Client: The target is an IrrE N-terminal-like domain-containing protein, with this sequence: MMETFTTSNAMYNNDLLIYICNLIEDHHLSYILSRLEDRHFRSRYLPKQKTIIINTNWWNPPEIPFMAAHELGHYINGDKGVMYYDHTYKWQEHRAFNRNDDAFKEDQADLYGLDLIWNYASSQGYTCEDPGEFMLQFGIPERLKKVVAQKFESNNDLLF

The starting design is a 63-residue minibinder: QVDKEELLETLAALLKKLSKNRKPGGVAVIEADRERVIINTPGGSFEYTPADALAFAKAILAQ

The predicted pose of the binder on its target:
Amino acid sequence: MMETFTTSNAMYNNDLLIYICNLIEDHHLSYILSRLEDRHFRSRYLPKQKTIIINTNWWNPPEIPFMAAHELGHYINGDKGVMYYDHTYKWQEHRAFNRNDDAFKEDQADLYGLDLIWNYASSQGYTCEDPGEFMLQFGIPERLKKVVAQKFESNNDLLF
Amino acid sequence: QVDKEELLETLAALLKKLSKNRKPGGVAVIEADRERVIINTPGGSFEYTPADALAFAKAILAQ
């Protein structure tokens, strides 16, 4: 059963992760829950293998379900795979050449992940009106704080 | 000791091969850490060491 994925005293929303993993399977993708990588290694989508690798050793465990949803977003958006960015010359060269396109793809994957979780919360009858509480409950990354606040302000009816 | 990237890429390739015959409601899900690899299927959970999981995956992929 899936209980071993969460380990005792899991620090993330297990029901949400199961929901997202079921969606991954519905799209004919596979997934691996990995603790092999270090705490700062990103989760990733492998287009060739049609597999999402979810790093459950991530330094901020509440974000783990969001990380999975973000990678599913890359598949949904038709992204061909992440071009490598590292802290060396190669990352800066790539950024200069495909700069706005890569940032756009990451932003779109973030918005996909947020919309997915927003709809999940709505389906579970979540009714809290505090954006910060929503982010804590569902593990939304700090970088999306402004976007979440805007959703609560402008789209009260989007919880449907 | 087993190369982590080789292990994960090989397991992903295994999952791709297995998914070609995926039935509705069937799930093959892999959990992996330094001590064990667990392959969860509707028929049960199968636990391997990382080395055994790699060897198993390679054997299946060679078919």

How does it sit?

Consultant: Every structure here, and every verdict on whether a swap helps, harms or preserves binding, is computed rather than measured. The binder's first strand pairs with a target strand, its Ile30 and Ala32 making backbone hydrogen bonds to target Leu33, and Ala32 another to target Arg35. Alongside, the binder's first helix lays Leu8, Ala12 and Leu15 across a target surface that includes Ile32, Leu36 and Thr51. Each trial is compared with the best design so far, the parent sequence.

Client: What happens with tryptophan in place of Ile30?

Consultant: Binder Ile30 rests its side chain against target Ile32. The swap ranks far worse, and no reliable bound arrangement emerges. The double ring is probably too bulky for a spot where the two backbones must meet.

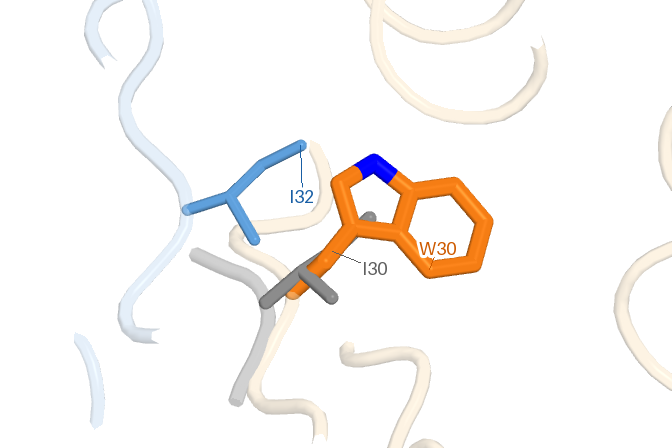
Tryptophan in place of binder Ile30 beside target Ile32, with the old side chain gray, the new one orange and the target blue. Throughout, dashed lines are the polar contacts of just the one model drawn; the discussion ignores those that don't recur across predictions.

Client: And tryptophan in place of Ala32?

Consultant: Besides pairing backbones, this alanine touches target Leu36. The variant ranks worse. The binder shifts, and position 32 loses its hydrogen bond to target Leu33, although binder Arg34 gains a salt bridge to target Glu37. Making room for the ring seems to disturb the strand pairing.

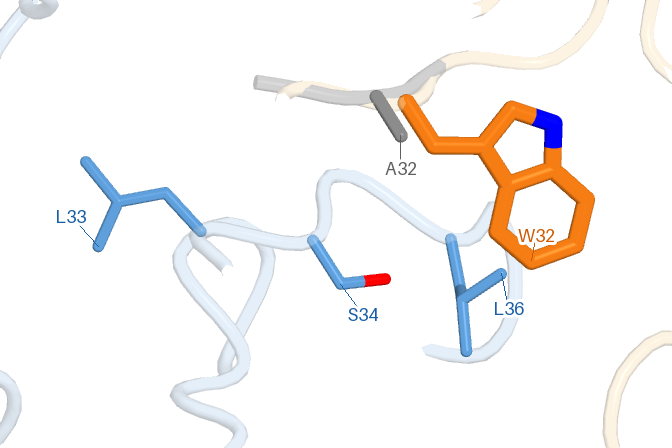
Tryptophan in place of binder Ala32, with target Leu33, Ser34 and Leu36.

Client: What about serine in place of Leu15, together with tryptophan in place of Ser45?

Consultant: Binder Leu15 covers target Ser30 and Ile32, while Ser45, on the binder's third strand, has no lasting contact. Together the swaps rank worse. The new serine only grazes target Ser30 and Thr51, and the tryptophan reaches target Thr6. Lost nonpolar packing under the helix is a plausible cause, but the two effects cannot be separated.

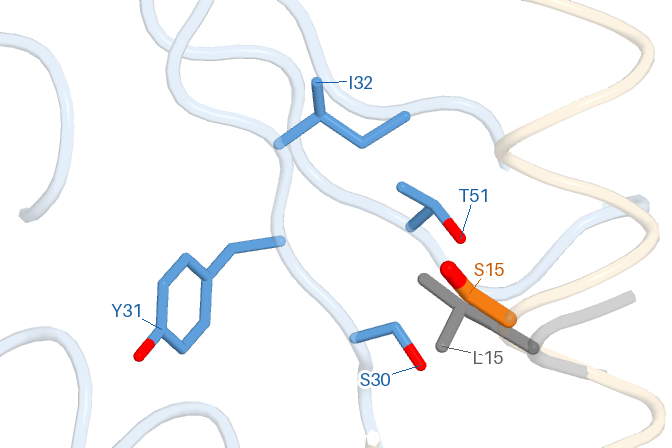
Serine in place of binder Leu15, with target Ser30, Tyr31, Ile32 and Thr51.

Client: How does tyrosine in place of Ala32 fare?

Consultant: That is again the alanine bonded to target Leu33 and Arg35 and touching Leu36. Tyrosine ranks worse, leaving the binder's placement uncertain. A large ring may be hard to accommodate this close to the target.

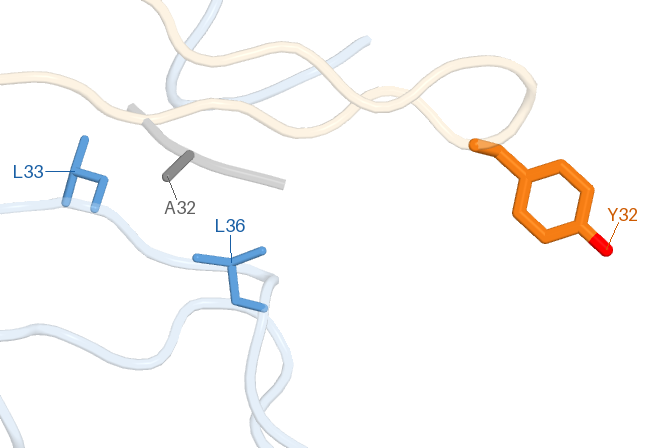
Tyrosine in place of binder Ala32, laid onto the parent sequence's pose, with target Leu33 and Leu36.

Client: And phenylalanine in place of Val29?

Consultant: This first-strand valine lies against target Met2 and Tyr31. The variant ranks far better and becomes the parent sequence. The ring meets target Met1, Phe5 and Tyr31. Binder Ile30 adds a backbone hydrogen bond to target Tyr31, and binder Ser19 bonds to target Ser30. The gain may owe as much to this improved seating as to the ring itself.

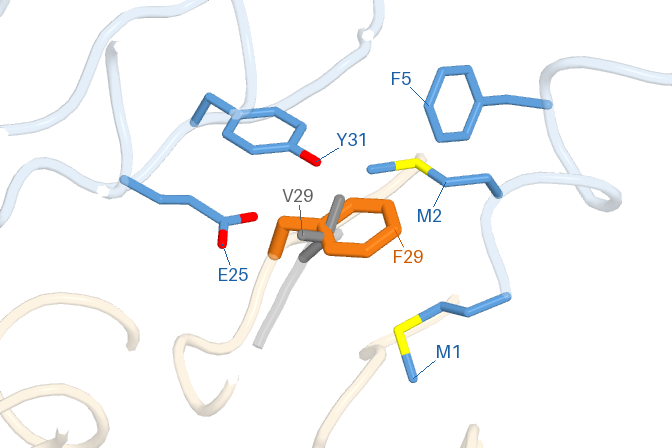
Phenylalanine in place of binder Val29, with target Met1, Met2, Phe5 and Tyr31.

Client: What comes of isoleucine in place of Leu15, with valine in place of Asp33?

Consultant: The leucine sits on target Ser30 and Ile32, and the first-strand aspartate just brushes target Arg35 and Leu36. This trial ranks far worse, with no dependable docking. Isoleucine branches near the backbone and may fit the helix face poorly, though either swap could be responsible.

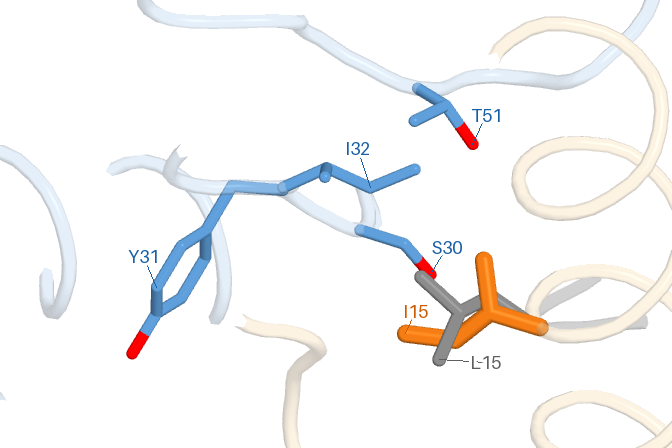
Isoleucine in place of binder Leu15, with target Ser30, Tyr31, Ile32 and Thr51.

Client: What about serine in place of Phe29?

Consultant: The ring contacts target Met1, Phe5 and Tyr31. Serine ranks about the same, so the parent sequence keeps phenylalanine. Of those contacts, only the one with Tyr31 remains. A ring is evidently dispensable here, and the contacts don't explain why serine matches it when valine falls short.

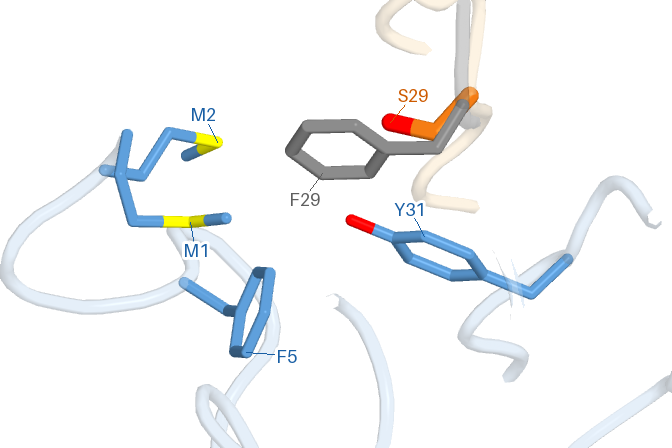
Serine in place of binder Phe29, with target Met1, Met2, Phe5 and Tyr31.

Client: And arginine in place of Ile30?

Consultant: The isoleucine now pairs its backbone with target Tyr31 and Leu33 while leaning on target Ile32. Arginine ranks far worse, and the binder finds no convincing position. A long, charged side chain probably suits this nonpolar spot badly.

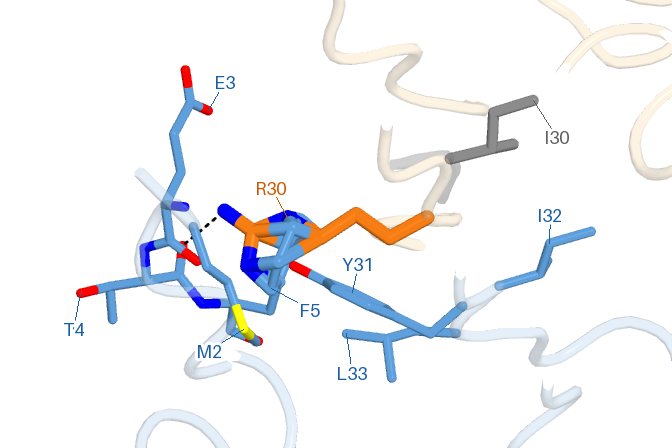
Arginine in place of binder Ile30, with target Phe5, Tyr31, Ile32 and Leu33 among the residues drawn.

Client: How does asparagine in place of Ile38 do?

Consultant: Ile38, on the binder's second strand, makes no consistent contact with the target. The ranking is essentially unchanged, and the swap is not kept. Asparagine touches target Phe5, apparently too peripheral a contact to matter much.

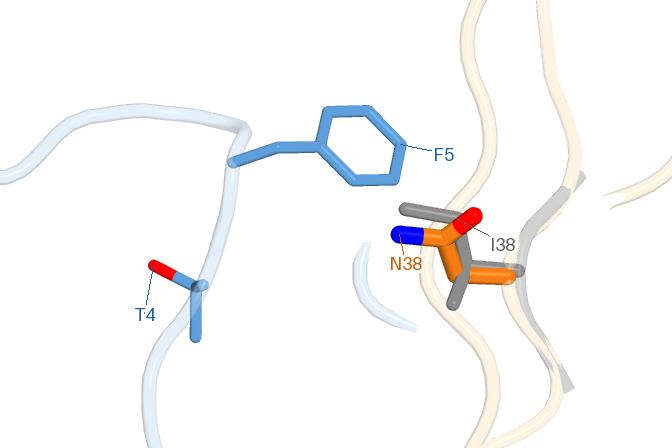
Asparagine in place of binder Ile38, with target Thr4 and Phe5.

Client: What about valine in place of Leu15, plus proline in place of Ile30?

Consultant: Both old residues press on target Ile32; the leucine also meets target Ser30, and the isoleucine bonds to target Tyr31 and Leu33. The pair ranks far worse and gives no trustworthy complex. Proline lacks the backbone hydrogen used in strand pairing, and valine has less reach than leucine, so both may contribute.

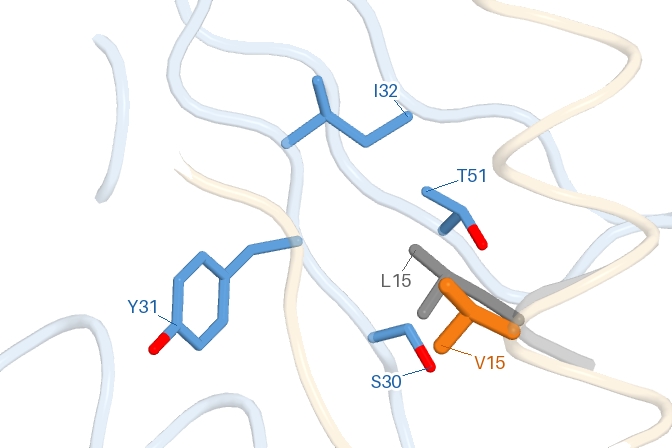
Valine in place of binder Leu15, with target Ser30, Tyr31, Ile32 and Thr51.

Client: And glutamate in place of Phe29?

Consultant: This replaces the ring lying among target Met1, Phe5 and Tyr31. It ranks far worse, even though glutamate touches Tyr31 and hydrogen-bonds to it. Since serine is tolerated, losing the ring is an unlikely explanation. I suspect the negative charge, placed by a largely nonpolar patch with target Glu25 nearby.

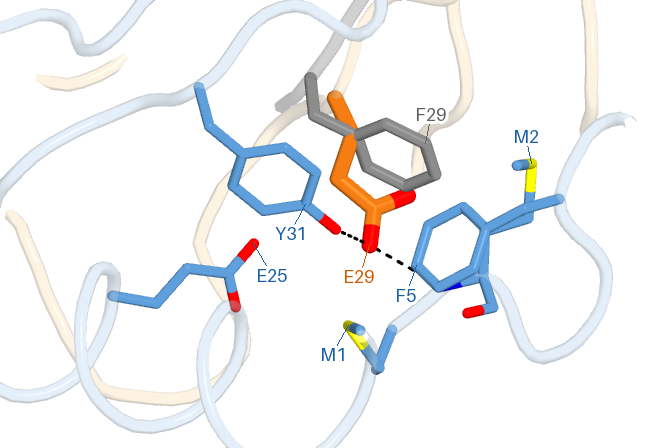
Glutamate in place of binder Phe29, with target Met1, Phe5, Glu25 and Tyr31.

Client: What happens with arginine in place of Val27?

Consultant: Val27 sits in a binder loop, against target Glu25. Arginine ranks better and joins Phe29 in the parent sequence. It keeps that contact, forms a salt bridge with the same glutamate, and hydrogen-bonds to target Asn22 and Tyr31. A long, positive hydrogen-bond donor seems well matched to this acidic, polar region.

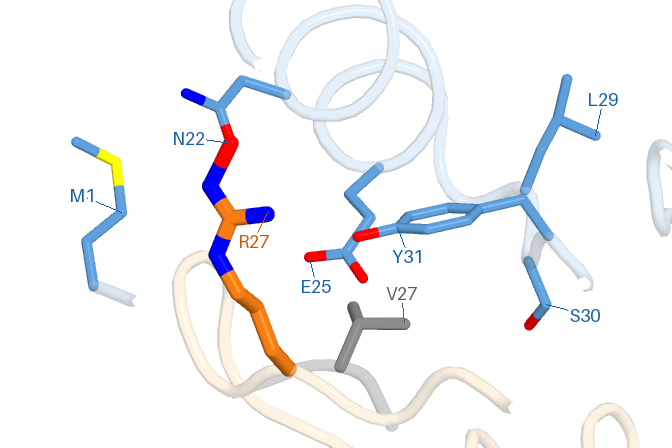
Arginine in place of binder Val27, with target Asn22, Glu25 and Tyr31.

Client: And leucine in place of Ile30?

Consultant: Isoleucine has its backbone bonds to target Tyr31 and Leu33 and its side chain on target Ile32. Leucine ranks worse. All those contacts survive, though binder Arg27 loses its salt bridge to target Glu25. The local contacts offer no explanation, but isoleucine's branching generally favors strands and may hold this one in better shape.

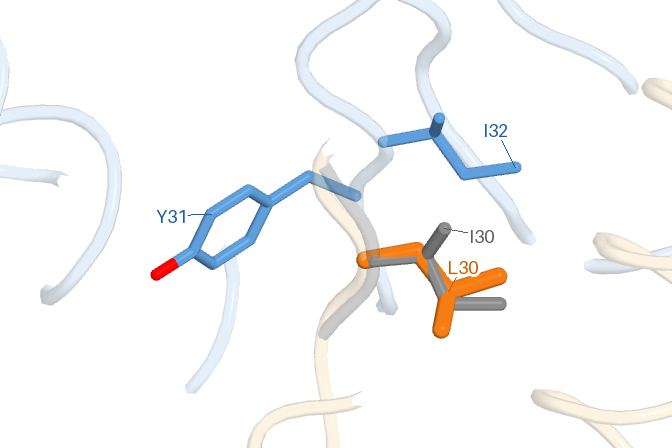
Leucine in place of binder Ile30, with target Tyr31 and Ile32.

Client: How about glutamine in place of Ala12, along with isoleucine in place of Leu15?

Consultant: On the binder's helix, the alanine faces target Gln49 and Thr51, and the leucine faces target Ser30 and Ile32. The combination ranks far worse. Isoleucine keeps leucine's partners, while glutamine lies on target Leu46 and Ile53 instead. Binder Leu8 loses its contact with that Ile53, and binder Arg27 parts from target Glu25. Glutamine may crowd the helix face, but neither swap is tested alone.

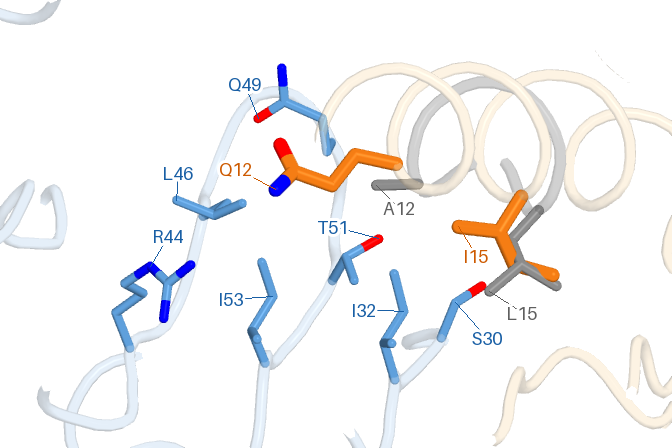
Glutamine in place of binder Ala12 and isoleucine in place of binder Leu15, with target Ser30, Ile32, Leu46, Gln49, Thr51 and Ile53.

Client: What does tyrosine in place of Leu8 do?

Consultant: In the parent sequence, this helix leucine nestles against target Leu36 and Ile53. Tyrosine ranks far worse. It keeps both partners, reaches target Arg44, and hydrogen-bonds to target Ser34 and Glu37. The contacts alone don't explain the drop; perhaps fitting a larger, more polar group into a leucine-sized space costs more than the new bonds return.

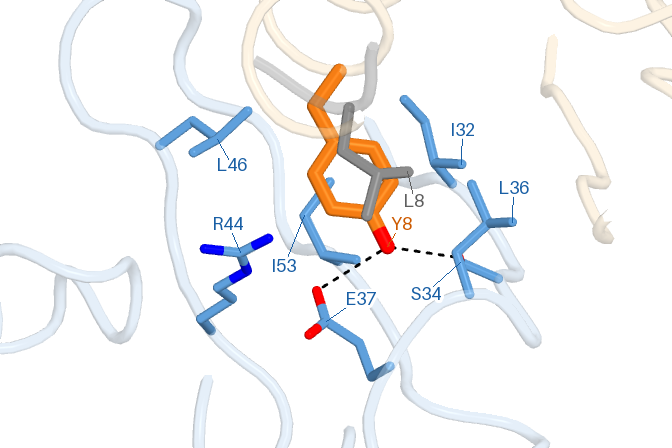
Tyrosine in place of binder Leu8, with target Ser34, Leu36, Glu37, Arg44 and Ile53.

Client: And glutamine in place of Ala32?

Consultant: The alanine still bonds to target Leu33 and Arg35 and touches Leu36. The result ranks worse. Glutamine preserves the backbone bonds and adds a hydrogen bond to target Ser34, but both it and binder Lys4 are out of contact with target Leu36. Taken with tryptophan and tyrosine, this suggests the position prefers a small side chain.

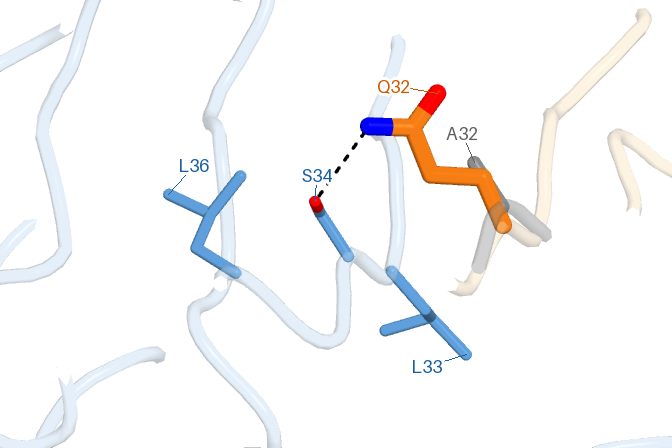
Glutamine in place of binder Ala32, with target Leu33, Ser34 and Leu36.

Client: What about aspartate in place of Glu5?

Consultant: Glu5, early in the binder's first helix, lies near target Asp86, which is also negative. The two versions rank about level, so glutamate stays. Aspartate makes no persistent contact, and any repulsion it relieves is presumably minor.

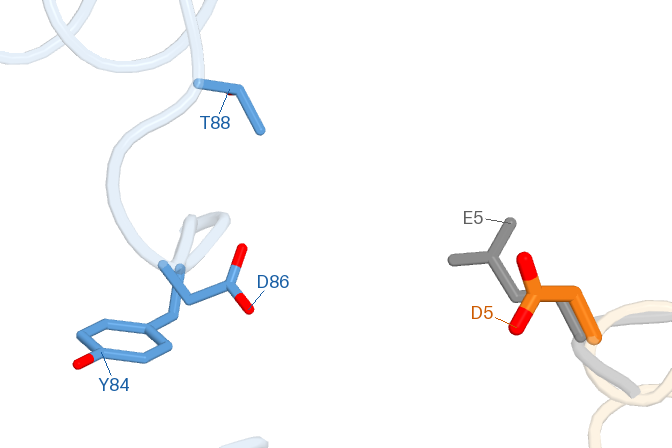
Aspartate in place of binder Glu5, with target Tyr84, Asp86 and Thr88.

Client: And proline in place of Lys4, with asparagine in place of Ser19?

Consultant: These lie at opposite ends of the binder's first helix, the lysine against target Leu36 and the serine hydrogen-bonded to target Ser30. The pair ranks better, and both swaps are kept. Proline only skims Leu36, while asparagine retains the bond to Ser30. Binder Pro24 settles against target Glu25, Asp26 and His28, although binder Arg27 loses its salt bridge. A better-seated loop may explain the gain, which cannot be assigned to either swap.

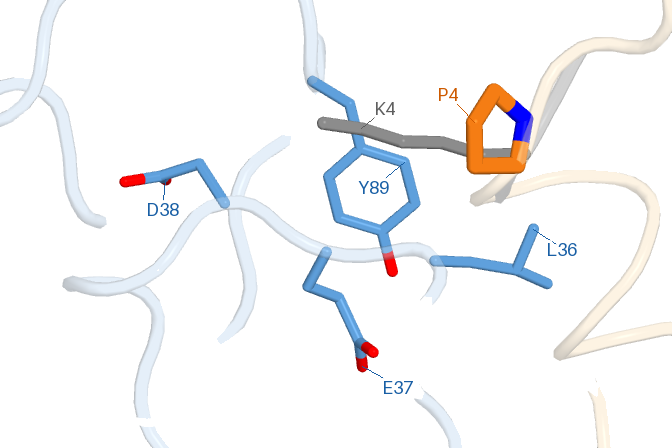
Proline in place of binder Lys4, with target Leu36, Glu37, Asp38 and Tyr89.

Client: Which design comes out best overall?

Consultant: The one carrying Pro4, Asn19, Arg27 and Phe29: QVDPEELLETLAALLKKLNKNRKPGGRAFIEADRERVIINTPGGSFEYTPADALAFAKAILAQ

It ranks far better than the start, and its interface is predicted with confidence. Here binder Arg27 lies against target Glu25 and His28 and hydrogen-bonds to the backbone of target His28 and Leu29.

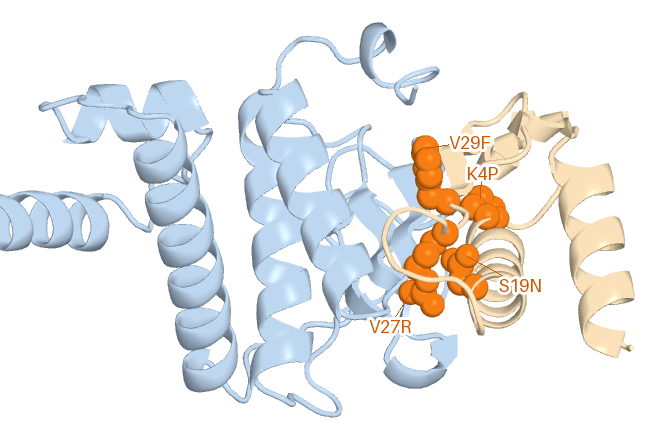
The whole final complex, with the target pale blue, the binder pale orange and the side chains that differ from the start as orange spheres.

Client: So what does this target want from a binder?

Consultant: The predictions favor a strand whose backbone pairs with target Tyr31, Leu33 and Arg35. On that binder strand, they prefer isoleucine at 30, even over leucine, and a small alanine at 32. Binder position 29 does well with phenylalanine or serine, and poorly with valine or glutamate.

Beside the strand, they favor a helix presenting leucine at 8 and probably alanine at 12 and leucine at 15, though the evidence for those two comes only from paired swaps. Proline at 4 and asparagine at 19 are likewise supported only together. In the binder's loop, arginine at 27 suits the region around target Glu25, while binder positions 5 and 38 tolerate the swaps tried.

For predicted binding, avoid bulk at binder positions 8, 30 and 32, arginine and probably proline at 30, and negative charge at 29. Extra hydrogen bonds do not appear to make up for a poor fit at the center of this interface.